# Fitting a nanobody to a DUF4926 protein

A lone tryptophan, set on a strand among small alanines and near several acidic side chains, marked the site on the target, a DUF4926 domain-containing protein from Methylobacterium. All structures and binding outcomes here were computed predictions, not measurements.

Target sequence, possibly one domain of the protein: MVVDSRSPADRAPTGTAFRELDRVRTLAEVIGEDGERVPVGSTGTIVAVWGAGAAFDVEFTRPVEALAAIAPEDLVLVERAGA

Starting nanobody: QVQLQESGGGLVQPGGSLRLSCAASGFISRFSVMSWVRQAPGEGREWVSGILVKYDVADYADSVKGRFTIARDNVKNTLYLLMDSLKSDDTAVYYCAKDRLRRIPYTVDGIDSWGQGTQVTVSS

The two are predicted to dock like this:
Amino acid sequence: MVVDSRSPADRAPTGTAFRELDRVRTLAEVIGEDGERVPVGSTGTIVAVWGAGAAFDVEFTRPVEALAAIAPEDLVLVERAGA
Amino acid sequence: QVQLQESGGGLVQPGGSLRLSCAASGFISRFSVMSWVRQAPGEGREWVSGILVKYDVADYADSVKGRFTIARDNVKNTLYLLMDSLKSDDTAVYYCAKDRLRRIPYTVDGIDSWGQGTQVTVSS
């Protein structure tokens, strides 16, 4: 049974949270779509936003090239796009 | 390596409802995007809705938001499109599609797994 308990970072994405082309850092190891292992702390670029920020496609180039779907609770902003 | 077969199309009056189904055979990776795409007579293909399998997160074209709902049943390996408040503009062949993650969702470019389509006709 799931109770609707939320924190702003975990369950309620906002229009001002993450955006396309933001640079972000992953807070967990992420597995890319081709099986790549992206270490904790890797920096990538958001290339797609799903469900008004419920999930993101993130592109990494270092240490590996990978594309992965990541939830916002596993991301932190490094640099805002266009800022 | 995935075969997709749509069903549930038909003729319906404006304001009516239909449910489309897409049976998938073969493995659907958690890194997949599954989508509905439509093609109206004389027009190109238009992305309608998609679901990001890993998180079960949906998105919709503006033209169908609030009227259509995409859903997936991973036990039956079936994708659904629940269409309400249908309009004549919704008349099209509807295709189920499966793809990998892409830098630009909401497009048809690069999709290589398609069903044969099911006709939806909304007749006034």

Numbering ran sequentially along each chain, without an antibody scheme. The binder's CDR1, CDR2 and CDR3 loops all reached that tryptophan, target Trp50. A script made each variant by editing the incumbent, the best binder so far, and edits were carried forward only when their variant replaced it.

## 1. Leu52Tyr and Leu101Met

Binder Leu52, in CDR2, rested against target Trp50 and Ala69. Binder Leu101, in CDR3, lay across target Glu33, Leu67, Ala68 and Ala69, its backbone hydrogen-bonded to Glu33. In the prediction, the pair seemed to hurt binding badly. No reliable complex emerged, perhaps because tyrosine needed more room, though either edit could have been responsible.

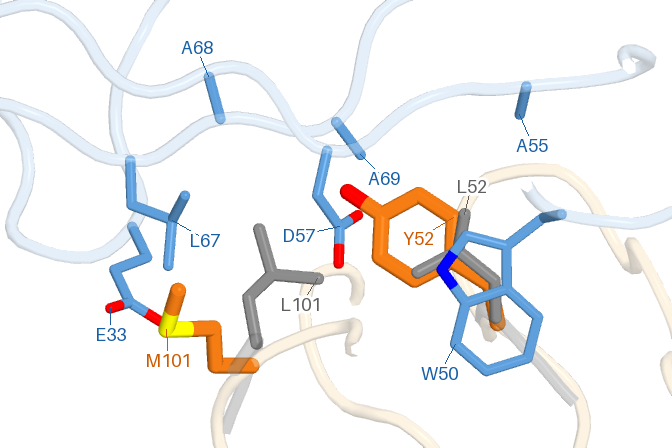
Leu52Tyr and Leu101Met laid onto the incumbent's pose, with old side chains gray, new ones orange and target residues, including Trp50 and Ala69, blue. The close-ups each come from a single predicted structure, whose polar contacts are dashed; the discussion ignores those that don't recur across predictions.

## 2. Val33Phe

Binder Val33, in CDR1, touched target Trp50. Phenylalanine was expected to lower affinity sharply. The nanobody could no longer be placed with confidence, suggesting that a ring overfilled a space suited to compact valine.

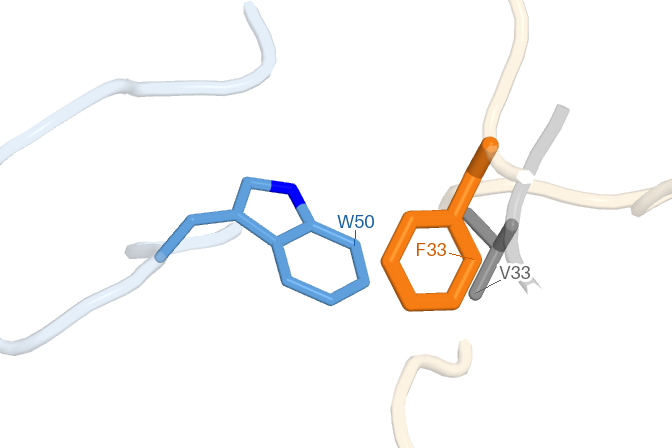
Val33Phe beside target Trp50.

## 3. Tyr55His and Tyr106Asn

Binder Tyr55, in CDR2, covered target Ala55, Ala69, Ile70 and Ala71, hydrogen-bonding to the Ala69 and Ala71 backbone. In CDR3, Tyr106 bonded to the backbone of target Val49. The predicted interface was much worse than the incumbent's. No dependable arrangement appeared; smaller, polar side chains may have supplied too little hydrophobic surface.

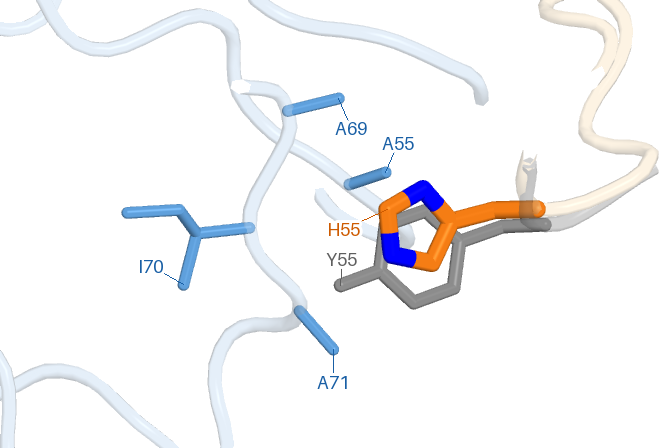
Tyr55His near target Ala55, Ala69, Ile70 and Ala71.

## 4. Val57Phe and Arg103Lys

CDR2's Val57 met target Trp50 and Ala54, while CDR3's Arg103 formed a salt bridge with target Glu59. Modelling indicated a probable large impairment. Without a trustworthy complex, crowding by phenylalanine could not be separated from lysine's shorter reach.

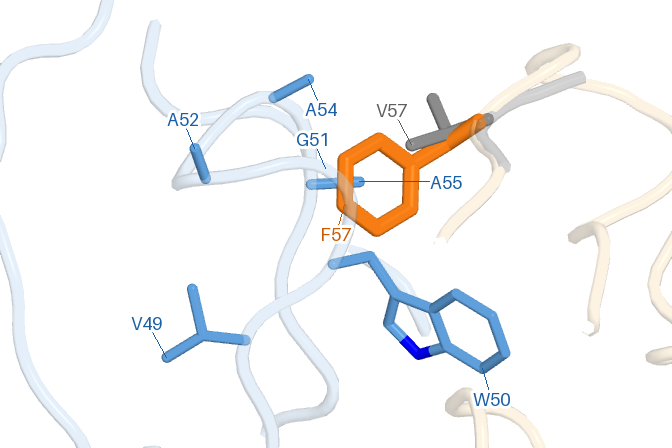
Val57Phe laid onto the incumbent's pose, near target Trp50 and Ala54.

## 5. Lys54Met and Val57Tyr

In CDR2, Lys54 hydrogen-bonded to the backbone of target Ala69, and Val57 leaned on target Trp50 and Ala54. The computed effect on binding was strongly unfavorable. Placement was uncertain. A second setback with a ring at binder position 57 hinted at limited space, although neither ring was tried alone.

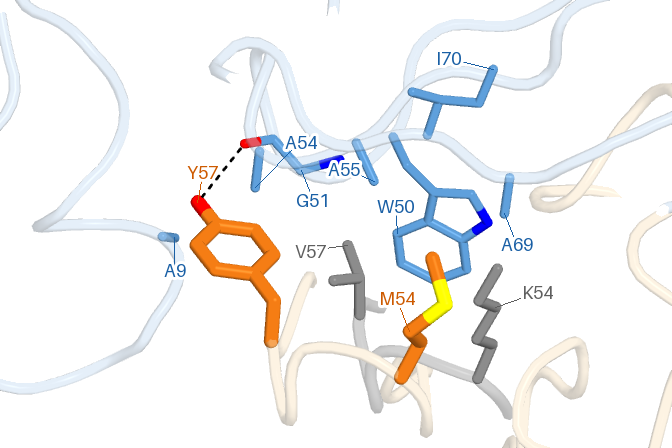
Lys54Met and Val57Tyr near target Trp50, Ala54 and Ala69.

## 6. Gly50Phe and Tyr106Ile

Binder Gly50, in CDR2, only grazed target Trp50, and binder Tyr106 bonded to the backbone of target Val49. Predicted affinity went steeply down. No convincing complex formed. Isoleucine lacked tyrosine's hydroxyl, and a ring replacing glycine may have obstructed the tryptophan's approach.

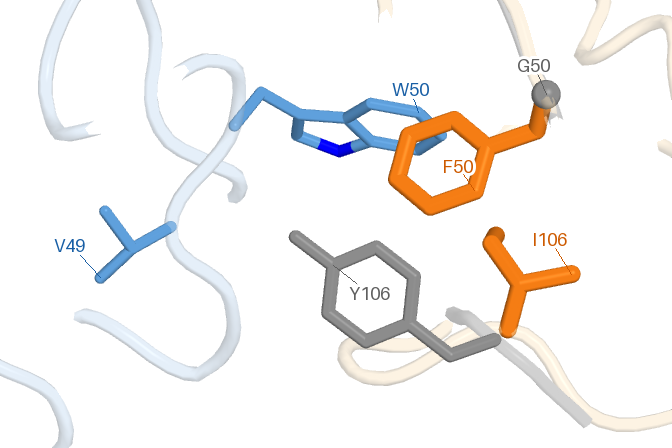
Gly50Phe and Tyr106Ile laid onto the incumbent's pose, beside target Val49 and Trp50.

## 7. Arg100Tyr and Leu101Phe

CDR3's Arg100 made salt bridges with target Glu33 and Asp34, while binder Leu101 spanned target Glu33 and the Leu67 to Ala69 strand. As modelled, the two rings seemed to damage binding severely. The geometry was unresolved; lost charge pairing and excess bulk were both plausible causes.

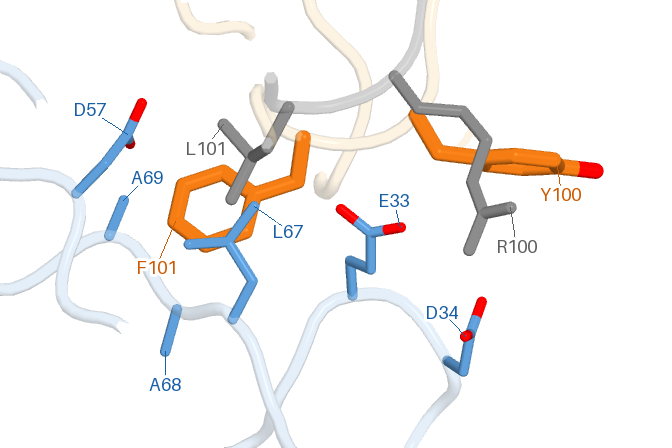
Arg100Tyr and Leu101Phe near target Glu33, Asp34 and Leu67.

## 8. Lys54Leu and Tyr55Met

Binder Lys54 and Tyr55 both hydrogen-bonded to the backbone of target Ala69, and the tyrosine also to that of Ala71. The edits were expected to leave affinity roughly intact, so the incumbent stayed.

The bonds vanished and leucine scarcely reached the target, but methionine retained tyrosine's packing partners, and binder Val57 gained target Ala55. Nonpolar coverage apparently mattered more here than hydrogen bonding.

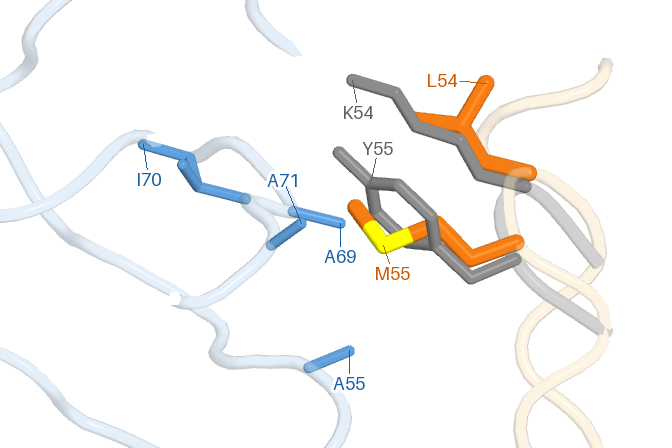
Lys54Leu and Tyr55Met beside target Ala55, Ala69, Ile70 and Ala71.

## 9. Leu52Val and Arg100Trp

Binder Leu52 contacted target Trp50 and Ala69, and binder Arg100 paired with target Glu33 and Asp34. The computed interface was far poorer than the incumbent's. No credible placement emerged. Valine may have left a gap, or tryptophan's lack of charge may have been the larger cost.

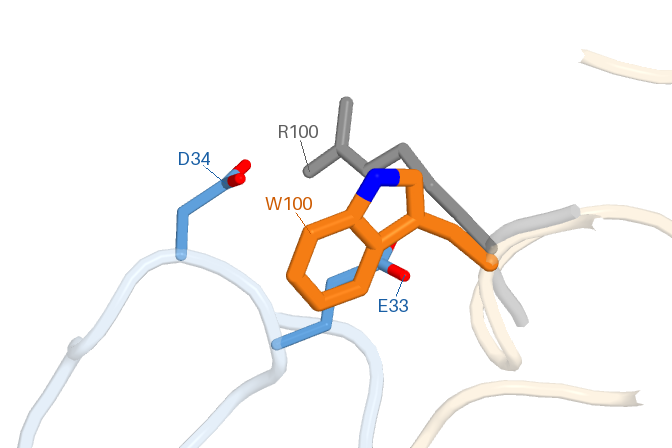
Arg100Trp laid onto the incumbent's pose, near target Glu33 and Asp34.

## 10. Arg103Tyr

Binder Arg103 lay against target Glu59 in a salt bridge. The prediction pointed to a probable impairment. Tyrosine merely brushed target Val47, and a new contact between binder Leu101 and target Asp57 apparently could not offset the lost charge pair.

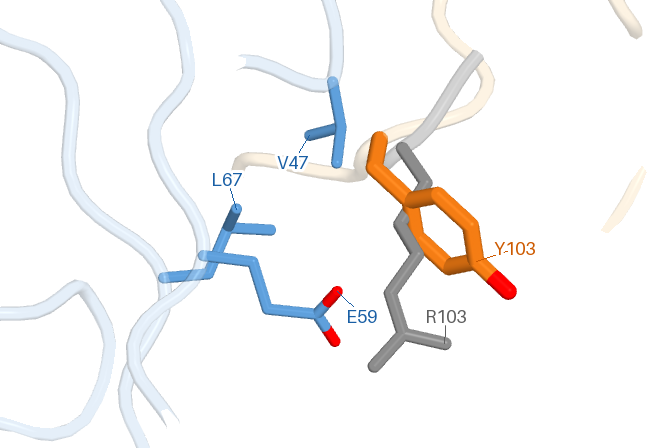
Arg103Tyr with target Val47, Glu59 and Leu67.

## 11. Leu101Tyr

Binder Leu101 fitted against target Glu33, Leu67, Ala68 and Ala69. Tyrosine's predicted effect on binding was highly unfavorable. The complex became uncertain with this edit alone, suggesting that the spot could not accommodate a long, rigid side chain with a polar tip.

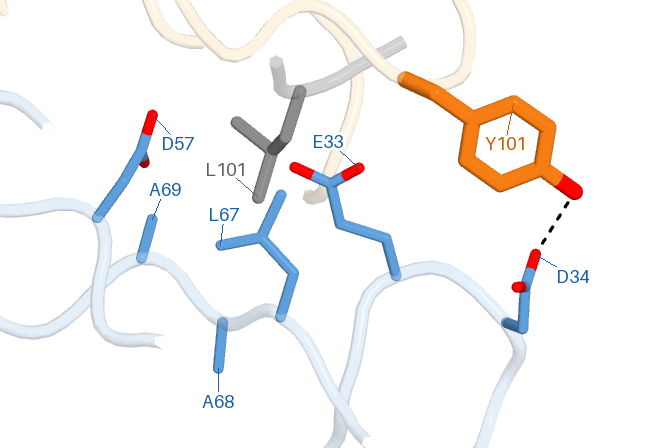
Leu101Tyr near target Glu33, Leu67, Ala68 and Ala69.

## 12. Tyr106Phe

Binder Tyr106 hydrogen-bonded to the backbone of target Val49. Predicted affinity went up, and this variant became the incumbent. Phenylalanine gave up that bond and settled against target Trp50. Removing the hydroxyl probably freed the ring to find better hydrophobic contact.

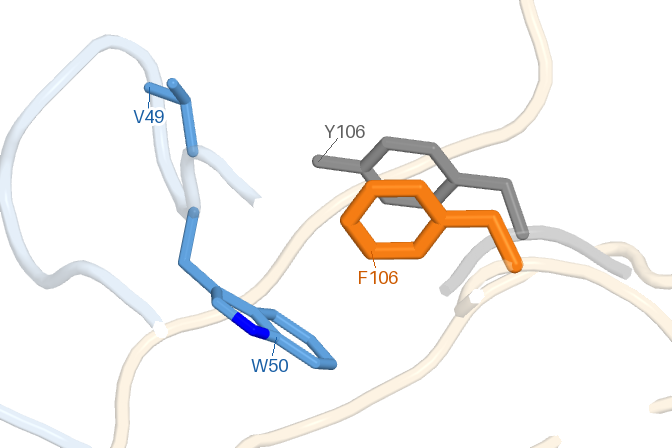
Tyr106Phe beside target Val49 and Trp50.

## 13. Asp59Ser and Leu101Asn

CDR2's Asp59 touched target Trp50 and bonded to the backbone of target Gly51. Binder Leu101 covered target Leu67 to Ala69, its backbone bonded to Glu33. In the model, the pair seemed to hurt binding greatly.

Serine kept only the tryptophan contact, and asparagine hardly reached target Glu33 and Asp34. Binder Arg103 traded target Glu59 for Glu33 and Asp57, while binder Arg102 paired with target Glu36. These new salt bridges apparently could not replace the lost contacts.

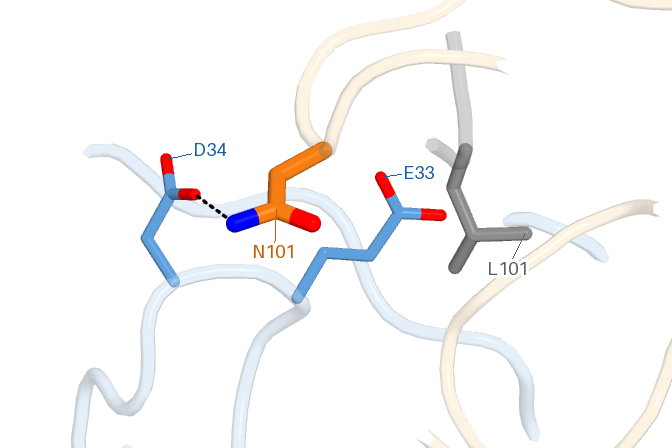
Leu101Asn near target Glu33 and Asp34, with the old binder laid onto the new pose.

## 14. Tyr55Phe and Ala58Pro

Binder Tyr55 covered target Ala55 and Ala69 to Ala71, also bonding to backbone there. CDR2's Ala58 shared a backbone hydrogen bond with target Gly51. The edits were expected to raise affinity, and both joined Tyr106Phe in the incumbent.

Phenylalanine kept the packing without the bonds, proline only skimmed target Trp50 and Gly51, and binder Phe106 gained target Ala48. A more hydrophobic ring or a stiffer backbone might have helped, but neither edit was isolated.

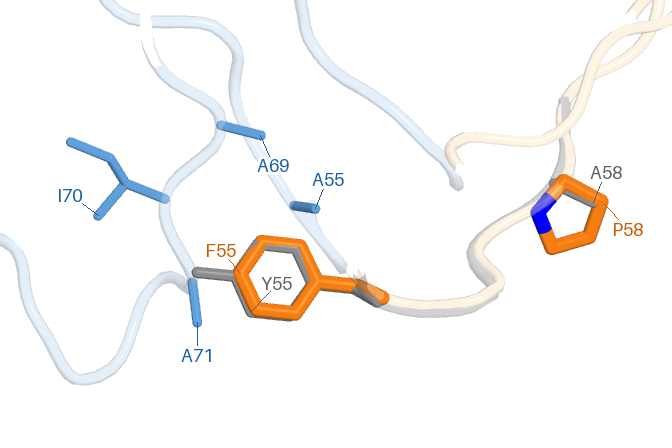
Tyr55Phe and Ala58Pro with target Ala55, Ala69, Ile70 and Ala71.

## 15. Pro105Gln

CDR3's Pro105 sat against target Ala48. The modelled interface was likely worse than the incumbent's. Glutamine kept that contact and bonded to the backbone of target Val49, but binder Phe106 lost target Ala48. Proline's rigidity may have positioned the neighboring ring.

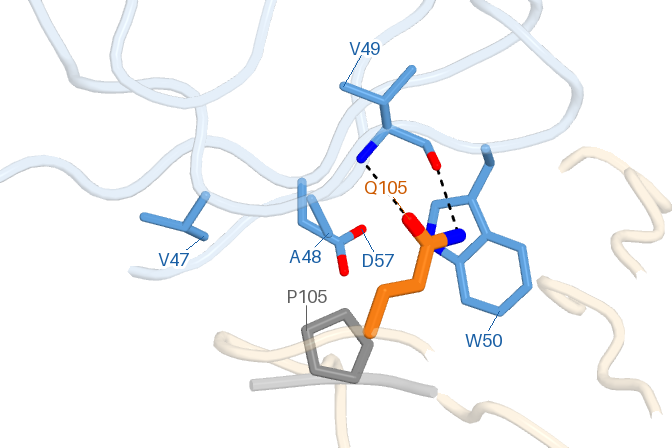
Pro105Gln near target Ala48, Val49 and Trp50.

## 16. Leu52Trp and Leu101Met

Binder Leu52 met target Trp50 and Ala69, while binder Leu101 met target Glu33 and Leu67 to Ala69. A severe impairment was predicted. No reliable structure resulted. Crowding by the new tryptophan was plausible, but methionine accompanied both aromatic replacements of Leu52 and could have contributed each time.

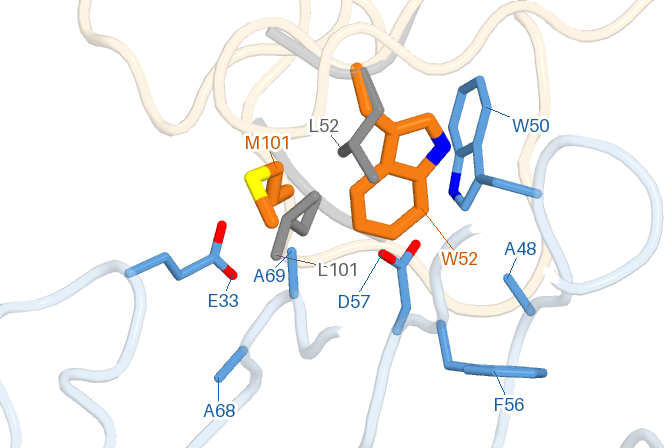
Leu52Trp and Leu101Met laid onto the incumbent's pose, near target Glu33, Trp50 and Ala69.

## 17. Arg102Asp

CDR3's Arg102 made only glancing contact with target Val47, Asp57 and Leu67. The charge reversal's computed effect on binding was unfavorable. Aspartate stayed marginally in touch with target Asp57 and Leu67, and binder Phe106 lost target Ala48. Repulsion between the aspartates may have shifted the loop.

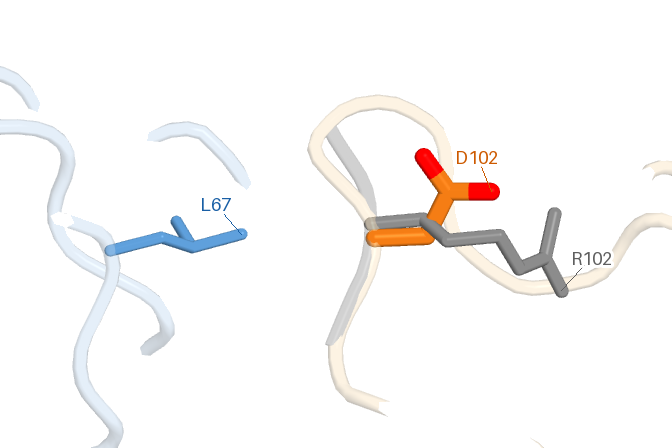
Arg102Asp beside target Leu67.

## 18. Asp59Asn and Phe106Trp

Binder Asp59 engaged target Trp50 and the Gly51 backbone, while binder Phe106 rested on target Ala48 and Trp50. Predicted affinity went down. Both replacements kept those contacts and added target Val49, asparagine by hydrogen bonding and tryptophan by packing. The contacts did not explain the decline.

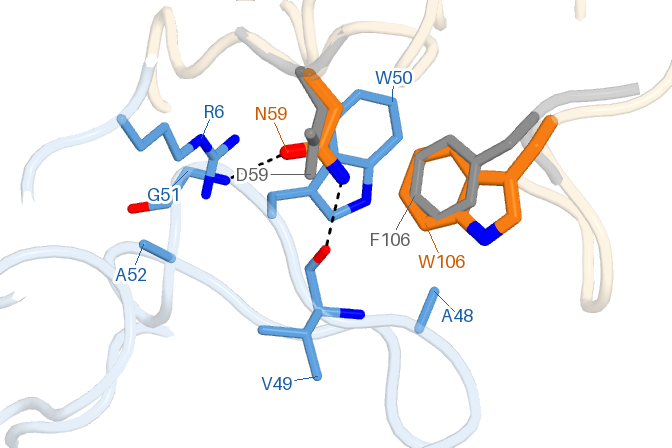
Asp59Asn and Phe106Trp near target Arg6, Val49 and Trp50, with the old binder laid onto the new pose.

## 19. Asp99Ser and Ile104Glu

Neither Asp99 nor Ile104, both in CDR3, had a consistent target contact. In the prediction, the pair seemed to help binding, and both edits were kept.

Serine still had no steady partner, while glutamate touched target Val2. Binder Pro105 gained target Trp50, and binder Leu101 lost its backbone bond to target Glu33. The loop may have resettled as its negative charge moved, but neither edit could be credited alone.

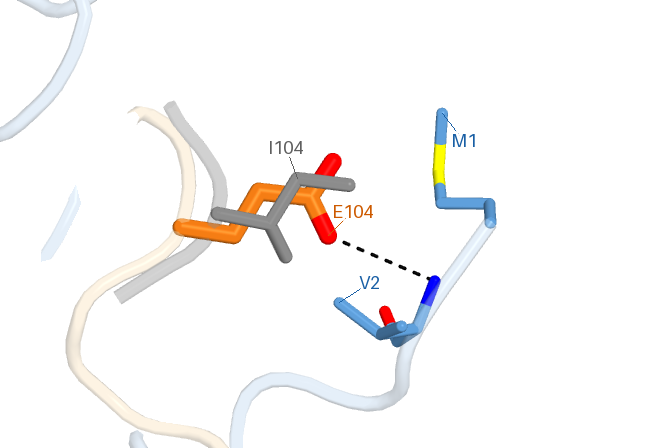
Ile104Glu near target Met1 and Val2, with the old binder laid onto the new pose.

## The resulting design

The best design carried Tyr55Phe, Ala58Pro, Asp99Ser, Ile104Glu and Tyr106Phe. It was predicted to bind far better than the start, with a confidently modelled interface.

Final sequence: QVQLQESGGGLVQPGGSLRLSCAASGFISRFSVMSWVRQAPGEGREWVSGILVKFDVPDYADSVKGRFTIARDNVKNTLYLLMDSLKSDDTAVYYCAKSRLRREPFTVDGIDSWGQGTQVTVSS

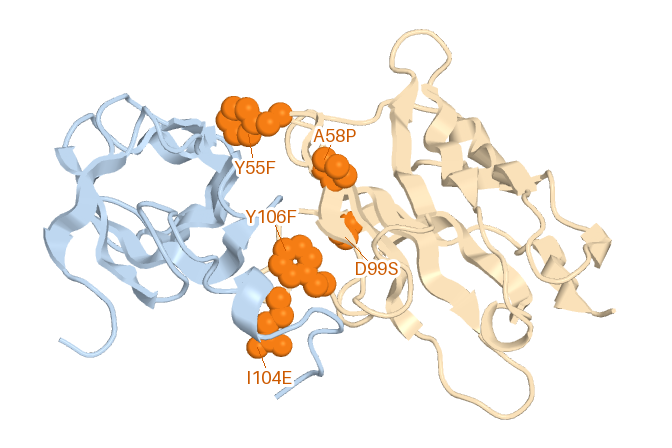
The whole final complex, with the target pale blue, the binder pale orange and side chains differing from the start as orange spheres.

This model also engaged the target's N-terminal stretch. Binder Asp59 formed a salt bridge with target Arg6, binder framework residues Trp47, Ala61 and Asp62 met target Ser5, and binder Lys65 paired with target Asp10. No variant probed those framework positions.

## What the target wanted

The predictions favored closely fitted nonpolar side chains around target Trp50 and the nearby alanines: aliphatic residues at binder positions 33, 52, 57 and 101, proline at 105, and phenylalanine at 106 and, alongside Pro58, at 55. They also favored keeping binder Arg100 and Arg103 opposite target Glu33, Asp34 and Glu59, and binder Asp59 beside the tryptophan. Evidence for binder positions 52, 55, 57, 59 and 100 came only from paired edits, as did support for Ser99 with Glu104.

The predictions argued against putting rings in the aliphatic positions, removing the salt-bridging arginines, placing an acid at binder position 102, or trading close packing for an extra hydrogen bond.